# Fitting an antibody to a Se/S carrier-like domain

The surface this antibody covered combined greasy strand residues with positively charged side chains and neighbouring loops. It belongs to a putative Se/S carrier protein-like domain-containing protein from Actinomycetota.

Target sequence: MLGEAGGPTLGVIVFHTTSAAIKADKVLRQTSFATKLVPTPRHLSSDCGLAIRFNWIDKDGVAATLAAQSVEISAIHPLAPKR

Starting antibody Fv: VH: QVQLQESGPGLVKPSETLSLTCTVSGGSISDDGYEWGWIRQPPGKGLEWIGSIDAFEYTFYNPSLKSRVTISVDTSKNQFSLKMNSMTAADTAVYYCARLDKGVYGGSSSSVIYYFDYWGQGTLVTVSS VL: QSALTQPPSVSGAPGQRVAISCTGSSANIGLGHSVHWYQQLPRTAPKLLIYGGSKRPSGVPDRFSGSQSGTSASLVITGLQPEDEADYFCQSYDSSSKEDVFGTGTKVTVL

All structures and binding effects here were computed, and however plausible, none was measured. H: and L: mark the antibody's heavy and light chains, numbered sequentially along each chain, and unprefixed residues belong to the target. Each step mutated the parent, the best design up to that point.

## Step 1: H:Ser52→Glu + H:Lys102→Arg

H:Ser52, in CDR-H2, had no steady contact. H:Lys102, in CDR-H3, lay against Pro39 and hydrogen-bonded to the Thr40 backbone. The double mutant was predicted to be a far weaker hit than the parent and was dropped. No reliable pose emerged, so contacts could not explain the loss.

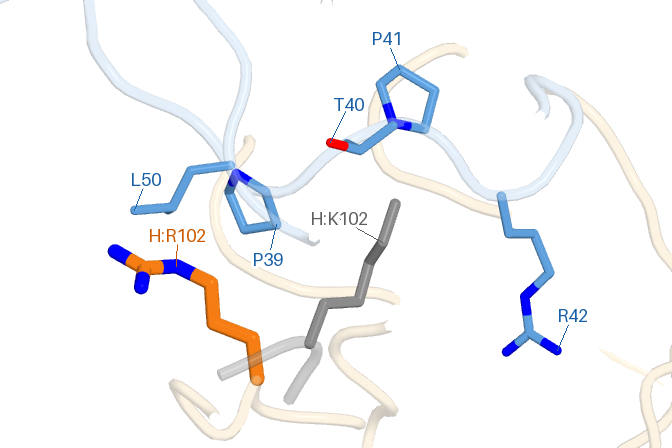
H:Lys102→Arg laid onto the parent's pose near Pro39, Thr40 and Arg42, with the old side chain gray, the new one orange and target residues blue. Throughout, dashed lines are the polar contacts of just the one model drawn; only those that persist from model to model count as bonds in the text.

## Step 2: H:Glu57→Ser + H:Gly107→Asn

H:Glu57, in CDR-H2, grazed Arg83, while the backbone of H:Gly107, in CDR-H3, hydrogen-bonded to Thr18. Predicted binding stayed about flat, and the parent was kept.

The serine hydrogen-bonded to Arg83, but the asparagine made no lasting contact. As the pose shifted, H:Asp32 traded its Lys36 salt bridge for one with Lys82. Gains and losses may have cancelled.

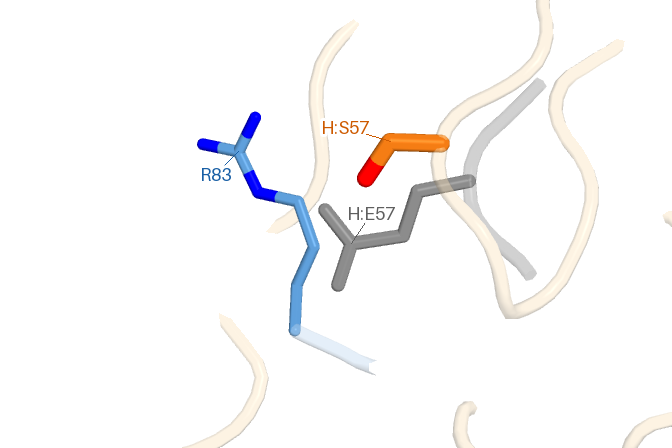
H:Glu57→Ser beside Arg83.

## Step 3: H:Gly106→Leu + H:Tyr114→Phe

Consider two CDR-H3 positions: H:Gly106 had no stable contact, and H:Tyr114 rested on Arg42. With both mutated, modelled affinity rose, and this design became the parent.

The leucine reached Ile22 on a helix and Leu37 on a strand, while the phenylalanine settled on Pro39. The pose moved, and H:Phe56 gained a backbone hydrogen bond with Lys82. Burying more hydrophobic surface probably helped, though neither mutation was tested alone.

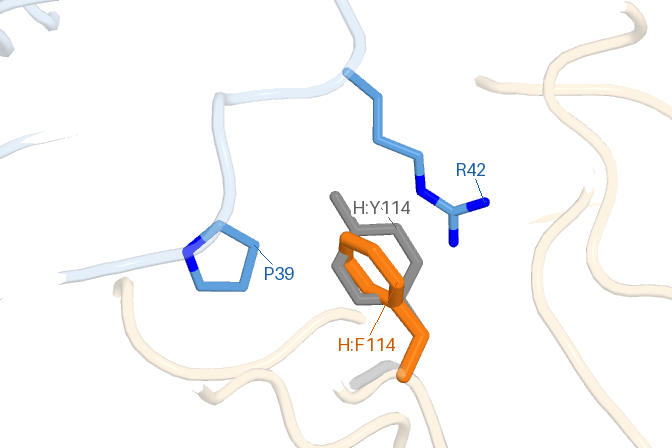
H:Tyr114→Phe near Pro39 and Arg42, with the old binder laid onto the new pose.

## Step 4: H:Lys102→Val

H:Lys102 still leaned on Pro39. Expected affinity after the swap to valine was reduced, so the lysine stayed.

Valine also touched Pro39, but H:Phe114 lost its hold there and H:Phe56 left Met1. The short, branched side chain may have supported the surrounding loop less well.

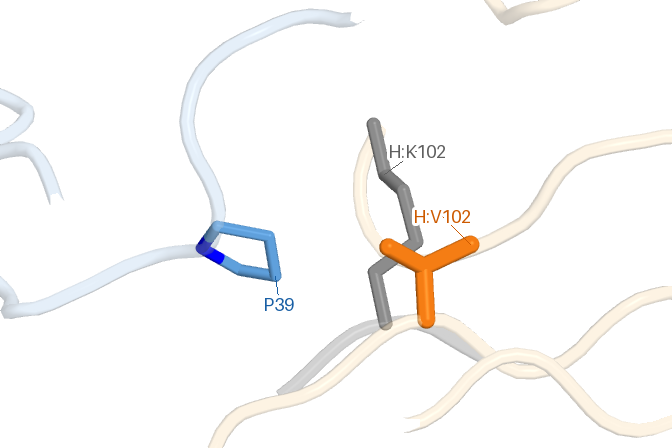
H:Lys102→Val next to Pro39.

## Step 5: H:Phe60→Leu

H:Phe60, in CDR-H2, covered Arg42 and His43. Against the parent, leucine likely won on predicted binding, and it was carried forward.

Leucine kept only the Arg42 contact. Elsewhere, H:Val112 reached Leu50, H:Tyr58 hydrogen-bonded to the Ala80 backbone, and H:Phe56 gained Leu10 while losing Met1 and Lys82. A smaller side chain perhaps let the loops seat more comfortably.

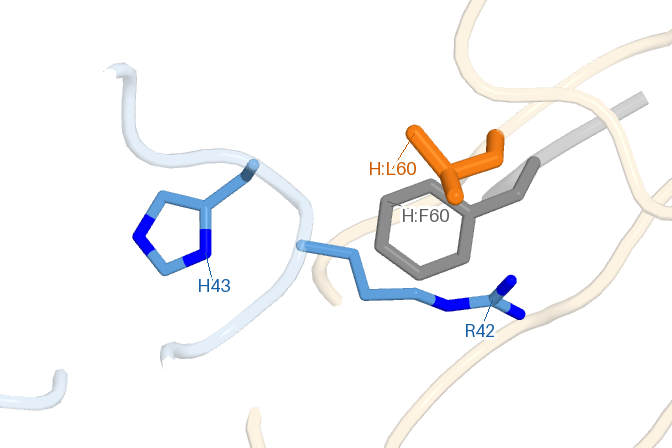
H:Phe60→Leu beside Arg42 and His43.

## Step 6: H:Lys102→Arg

By now H:Lys102 only brushed Pro39. The arginine variant was a weaker predicted hit than the parent and was set aside.

Arginine brushed Pro39 too, but hydrogen bonds from H:Tyr58 to Ala80 and from L:Lys98 to His43 disappeared, despite new contacts with Lys82. Since valine also lost, lysine's particular shape may have mattered; positive charge alone was not enough.

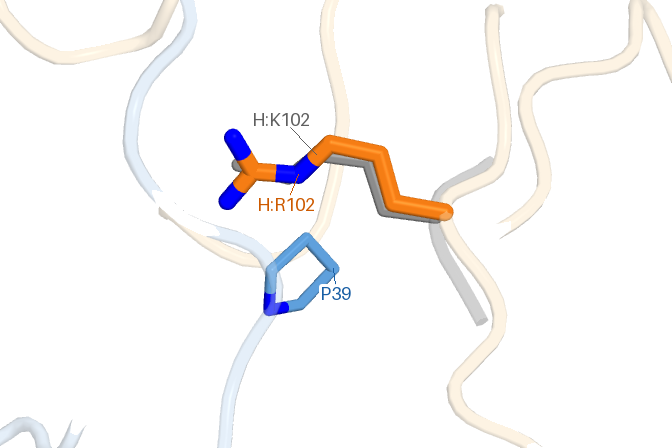
H:Lys102→Arg near Pro39.

## Step 7: H:Val104→Asp + L:Lys98→Gln

H:Val104, in CDR-H3, nestled among Val38, Pro39 and Leu50. L:Lys98, in CDR-L3, hydrogen-bonded to the backbones of Arg42 and His43. Computed binding fell sharply, and the pair was discarded.

Aspartate made no steady contact, glutamine hardly reached the loop, and the shifted pose pulled H:Leu106 off Ile22. Burying a carboxylate among hydrophobic residues is costly, although either mutation could have contributed.

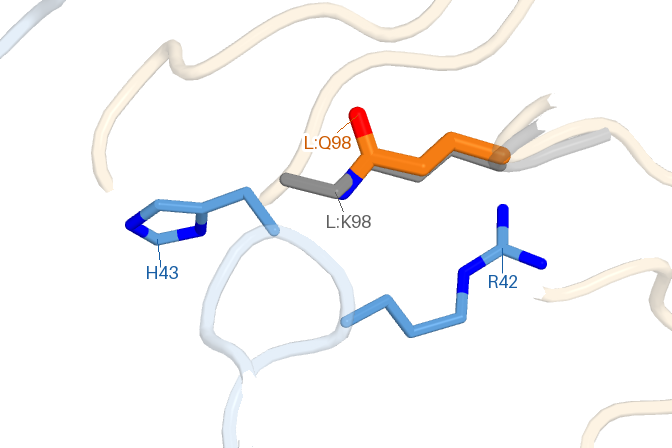
L:Lys98→Gln near Arg42 and His43, with the old binder laid onto the new pose.

## Step 8: L:Lys98→Thr

Take L:Lys98 alone, with its bonds to the Arg42 and His43 backbones. Threonine lowered the predicted affinity, and the parent stood.

The new side chain made no persistent contact. Lysine's long arm can deliver an amino group to backbone carbonyls, and threonine was probably too short.

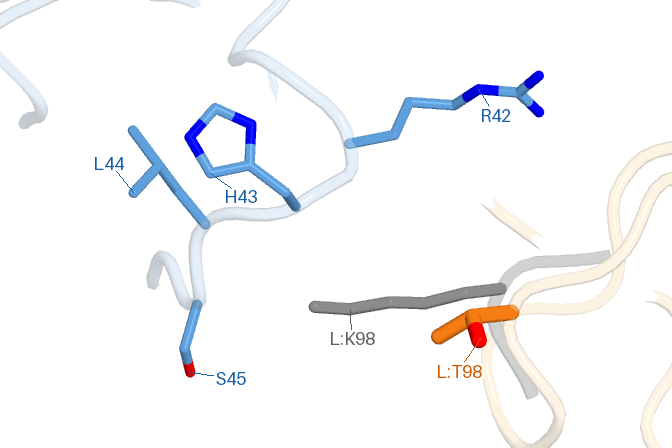
L:Lys98→Thr beside the loop from Arg42 to Ser45.

## Step 9: H:Ser52→Thr + H:Ala55→Met + H:Tyr105→Ser

H:Ser52 skimmed Arg42, H:Ala55 skimmed Lys82, and H:Tyr105 had no steady partner. Modelled affinity improved, making the triple mutant the new parent.

Threonine hydrogen-bonded to Arg42, while the other two new residues made no lasting contact. H:Phe56 moved from Leu10 to Pro81 and regained its Lys82 backbone bond, and H:Asp32 picked up Leu10. The Arg42 bond is an attractive explanation, but the three mutations were never separated.

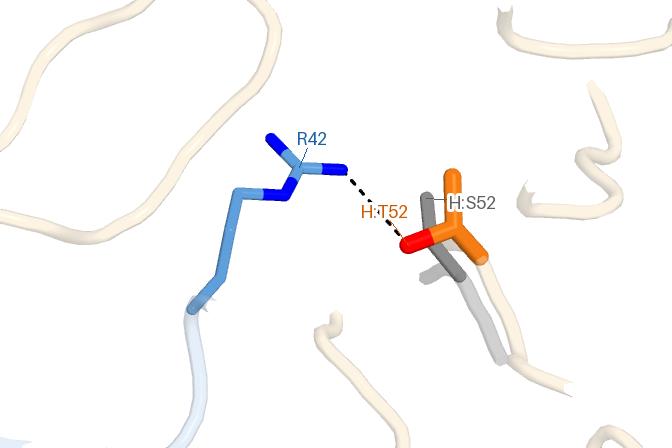
H:Ser52→Thr next to Arg42.

## Step 10: H:Glu57→Phe + H:Phe114→Tyr + L:Asp100→Glu

H:Glu57 lightly touched Lys82, H:Phe114 spanned Pro39 and Arg42, and L:Asp100, in CDR-L3, formed a salt bridge with Arg42. The combination likely lost by a wide margin on predicted binding and went no further.

The new phenylalanine met Pro81 and the glutamate kept the salt bridge, but the tyrosine missed Pro39 and H:Thr52 lost its Arg42 bond. Bulkier neighbours may have disturbed the fit around that arginine.

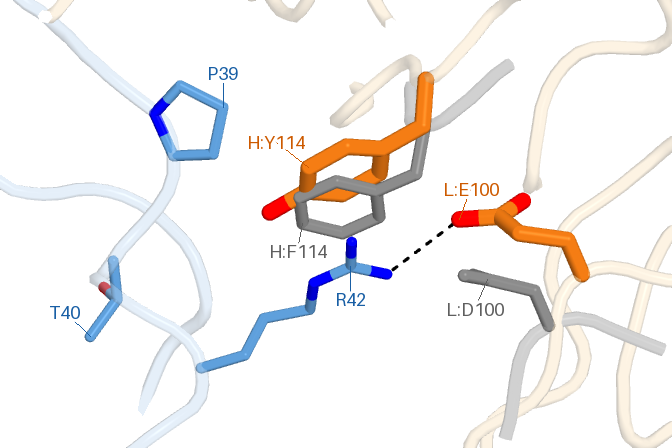
H:Phe114→Tyr and L:Asp100→Glu around Pro39, Thr40 and Arg42.

## Step 11: H:Glu35→Gly + H:Ser110→Glu + L:Lys98→Arg

H:Glu35, in CDR-H1, made a salt bridge with Arg42, and L:Lys98 bonded to that residue's backbone. H:Ser110 sat at the fringe of Ile22 and Leu50. This binder was predicted to be a much weaker hit and was rejected.

Its pose was too uncertain to read. Removing a salt bridge and placing a charge beside hydrophobic residues were both plausible costs.

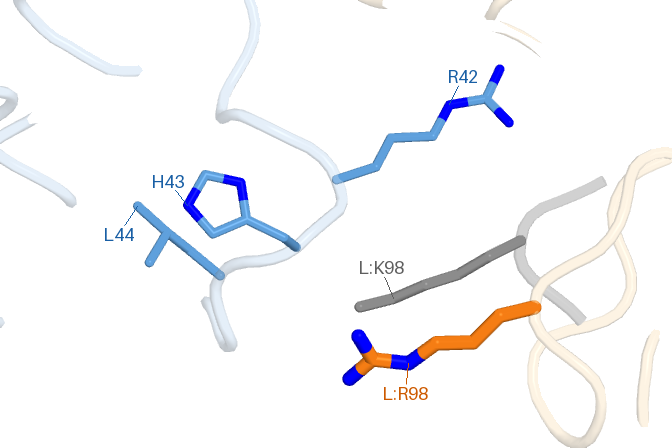
L:Lys98→Arg near Arg42, His43 and Leu44.

## Step 12: H:Leu100→Tyr

H:Leu100, in CDR-H3, scarcely touched Arg42. With tyrosine there, expected binding dropped steeply, so leucine remained.

Tyrosine both pressed against Arg42 and hydrogen-bonded to it, so the contacts did not explain the result. The ring may have strained an already crowded site.

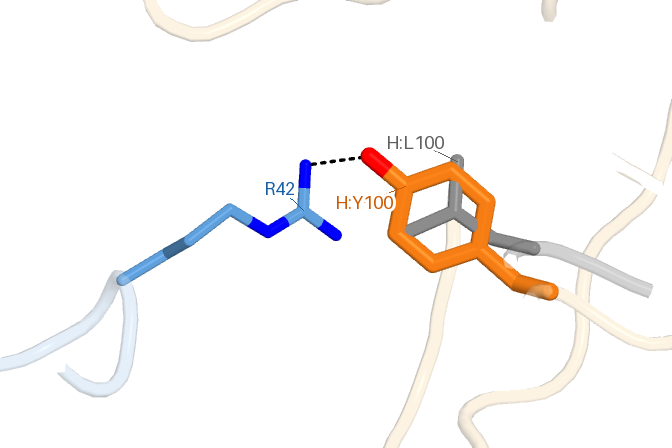
H:Leu100→Tyr beside Arg42.

## Step 13: H:Phe56→Trp + H:Val112→Leu

Consider H:Phe56, lying along Leu79, Ala80 and Pro81 with a backbone bond to Lys82, and H:Val112, resting on Pro39 and Gly49. Enlarging both lowered computed affinity, and the parent was retained.

Tryptophan sat on Leu10, Arg53 and Leu79 without the backbone bond, while leucine only grazed Ser46 through Gly49. The pose shifted and H:Val104 lost Leu37 and Val38, suggesting that the added bulk displaced useful packing.

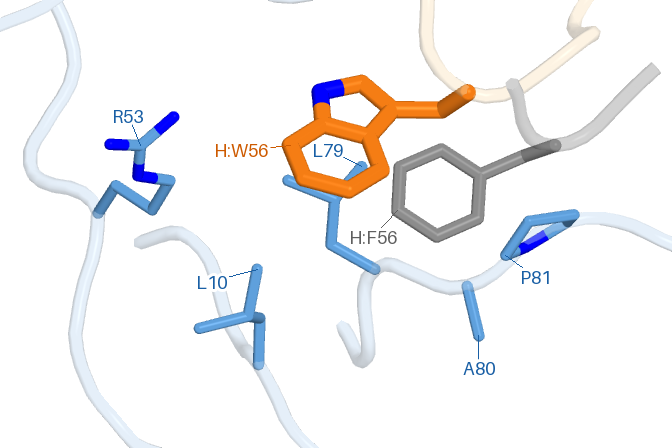
H:Phe56→Trp among Leu10, Arg53, Leu79, Ala80 and Pro81.

## Step 14: L:Tyr93→Arg

L:Tyr93, in CDR-L3, lay against Arg42. Predicted affinity after the mutation was greatly reduced, and tyrosine was kept.

The new arginine put a positive charge close to Arg42, and L:Lys98 lost its backbone bond there. Repulsion probably compounded the loss of aromatic packing.

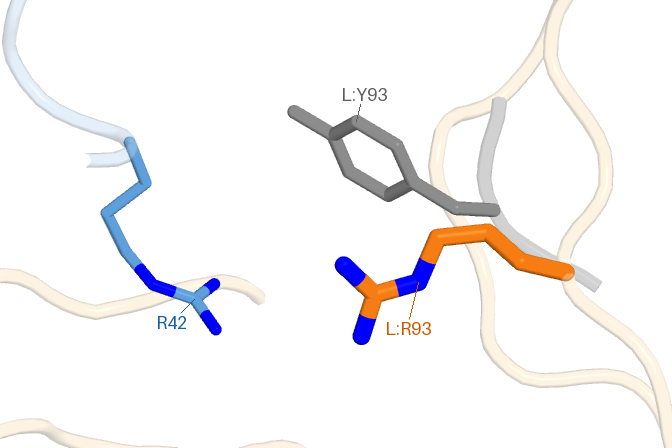
L:Tyr93→Arg next to Arg42.

## Step 15: H:Asp32→Glu + H:Glu57→Gln + L:Tyr93→Thr

H:Asp32, in CDR-H1, touched Leu10 and formed a salt bridge with Arg53. H:Glu57 grazed Lys82, and L:Tyr93 flanked Arg42. Against the parent, this set likely lost heavily on modelled binding and was dropped.

The first two replacements preserved their contacts, but threonine barely reached Arg42. As in step 14, losing the tyrosine ring was a plausible cause, though not isolated here.

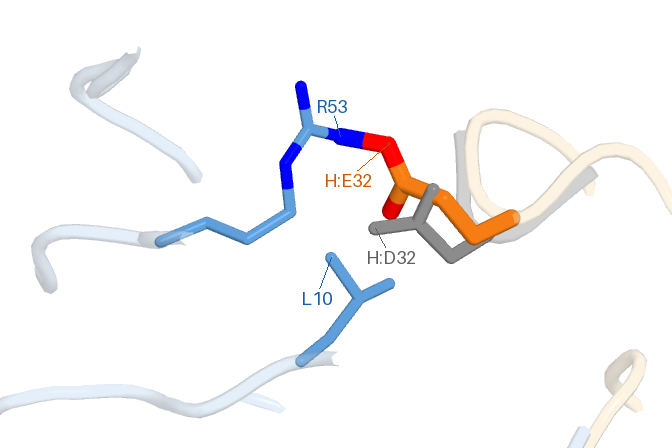
H:Asp32→Glu beside Leu10 and Arg53.

## The final design

The step 9 design was the best overall, with a confidently modelled interface and far better predicted binding than the start. It carried H:Ser52→Thr + H:Ala55→Met + H:Phe60→Leu + H:Tyr105→Ser + H:Gly106→Leu + H:Tyr114→Phe.

Final sequence: VH: QVQLQESGPGLVKPSETLSLTCTVSGGSISDDGYEWGWIRQPPGKGLEWIGTIDMFEYTLYNPSLKSRVTISVDTSKNQFSLKMNSMTAADTAVYYCARLDKGVSLGSSSSVIFYFDYWGQGTLVTVSS VL: QSALTQPPSVSGAPGQRVAISCTGSSANIGLGHSVHWYQQLPRTAPKLLIYGGSKRPSGVPDRFSGSQSGTSASLVITGLQPEDEADYFCQSYDSSSKEDVFGTGTKVTVL

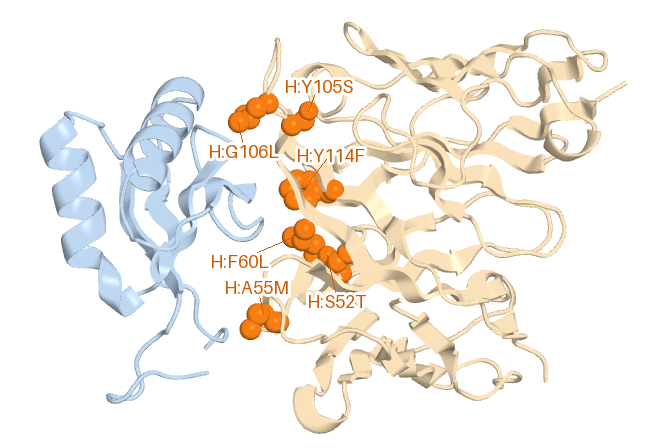
The final complex, with the target pale blue, the binder pale orange and side chains that differ from the start as orange spheres.

## What this target wants

The predictions favored a close-fitting cradle for Arg42: acids at H:35 and L:100, a small hydrogen-bonding side chain at H:52, leucine at H:60, tyrosine at L:93 and lysine at L:98 to reach the backbone.

They also favored nonpolar CDR-H3 residues over Ile22, Leu37, Val38, Pro39 and Leu50, namely H:Val104, H:Leu106, H:Val112 and H:Phe114, with lysine retained at H:102. Elsewhere, the best model paired H:Asp32 with Arg53, laid H:Phe56 along Leu79 to Lys82, and set H:Tyr58 against His43 and Lys82.

The models argued against a positive charge at L:93, a short side chain at L:98 and a tyrosine ring at H:100. On the weaker evidence of combined mutations, they also disfavored acids on the hydrophobic patch and extra bulk at H:56 and H:112.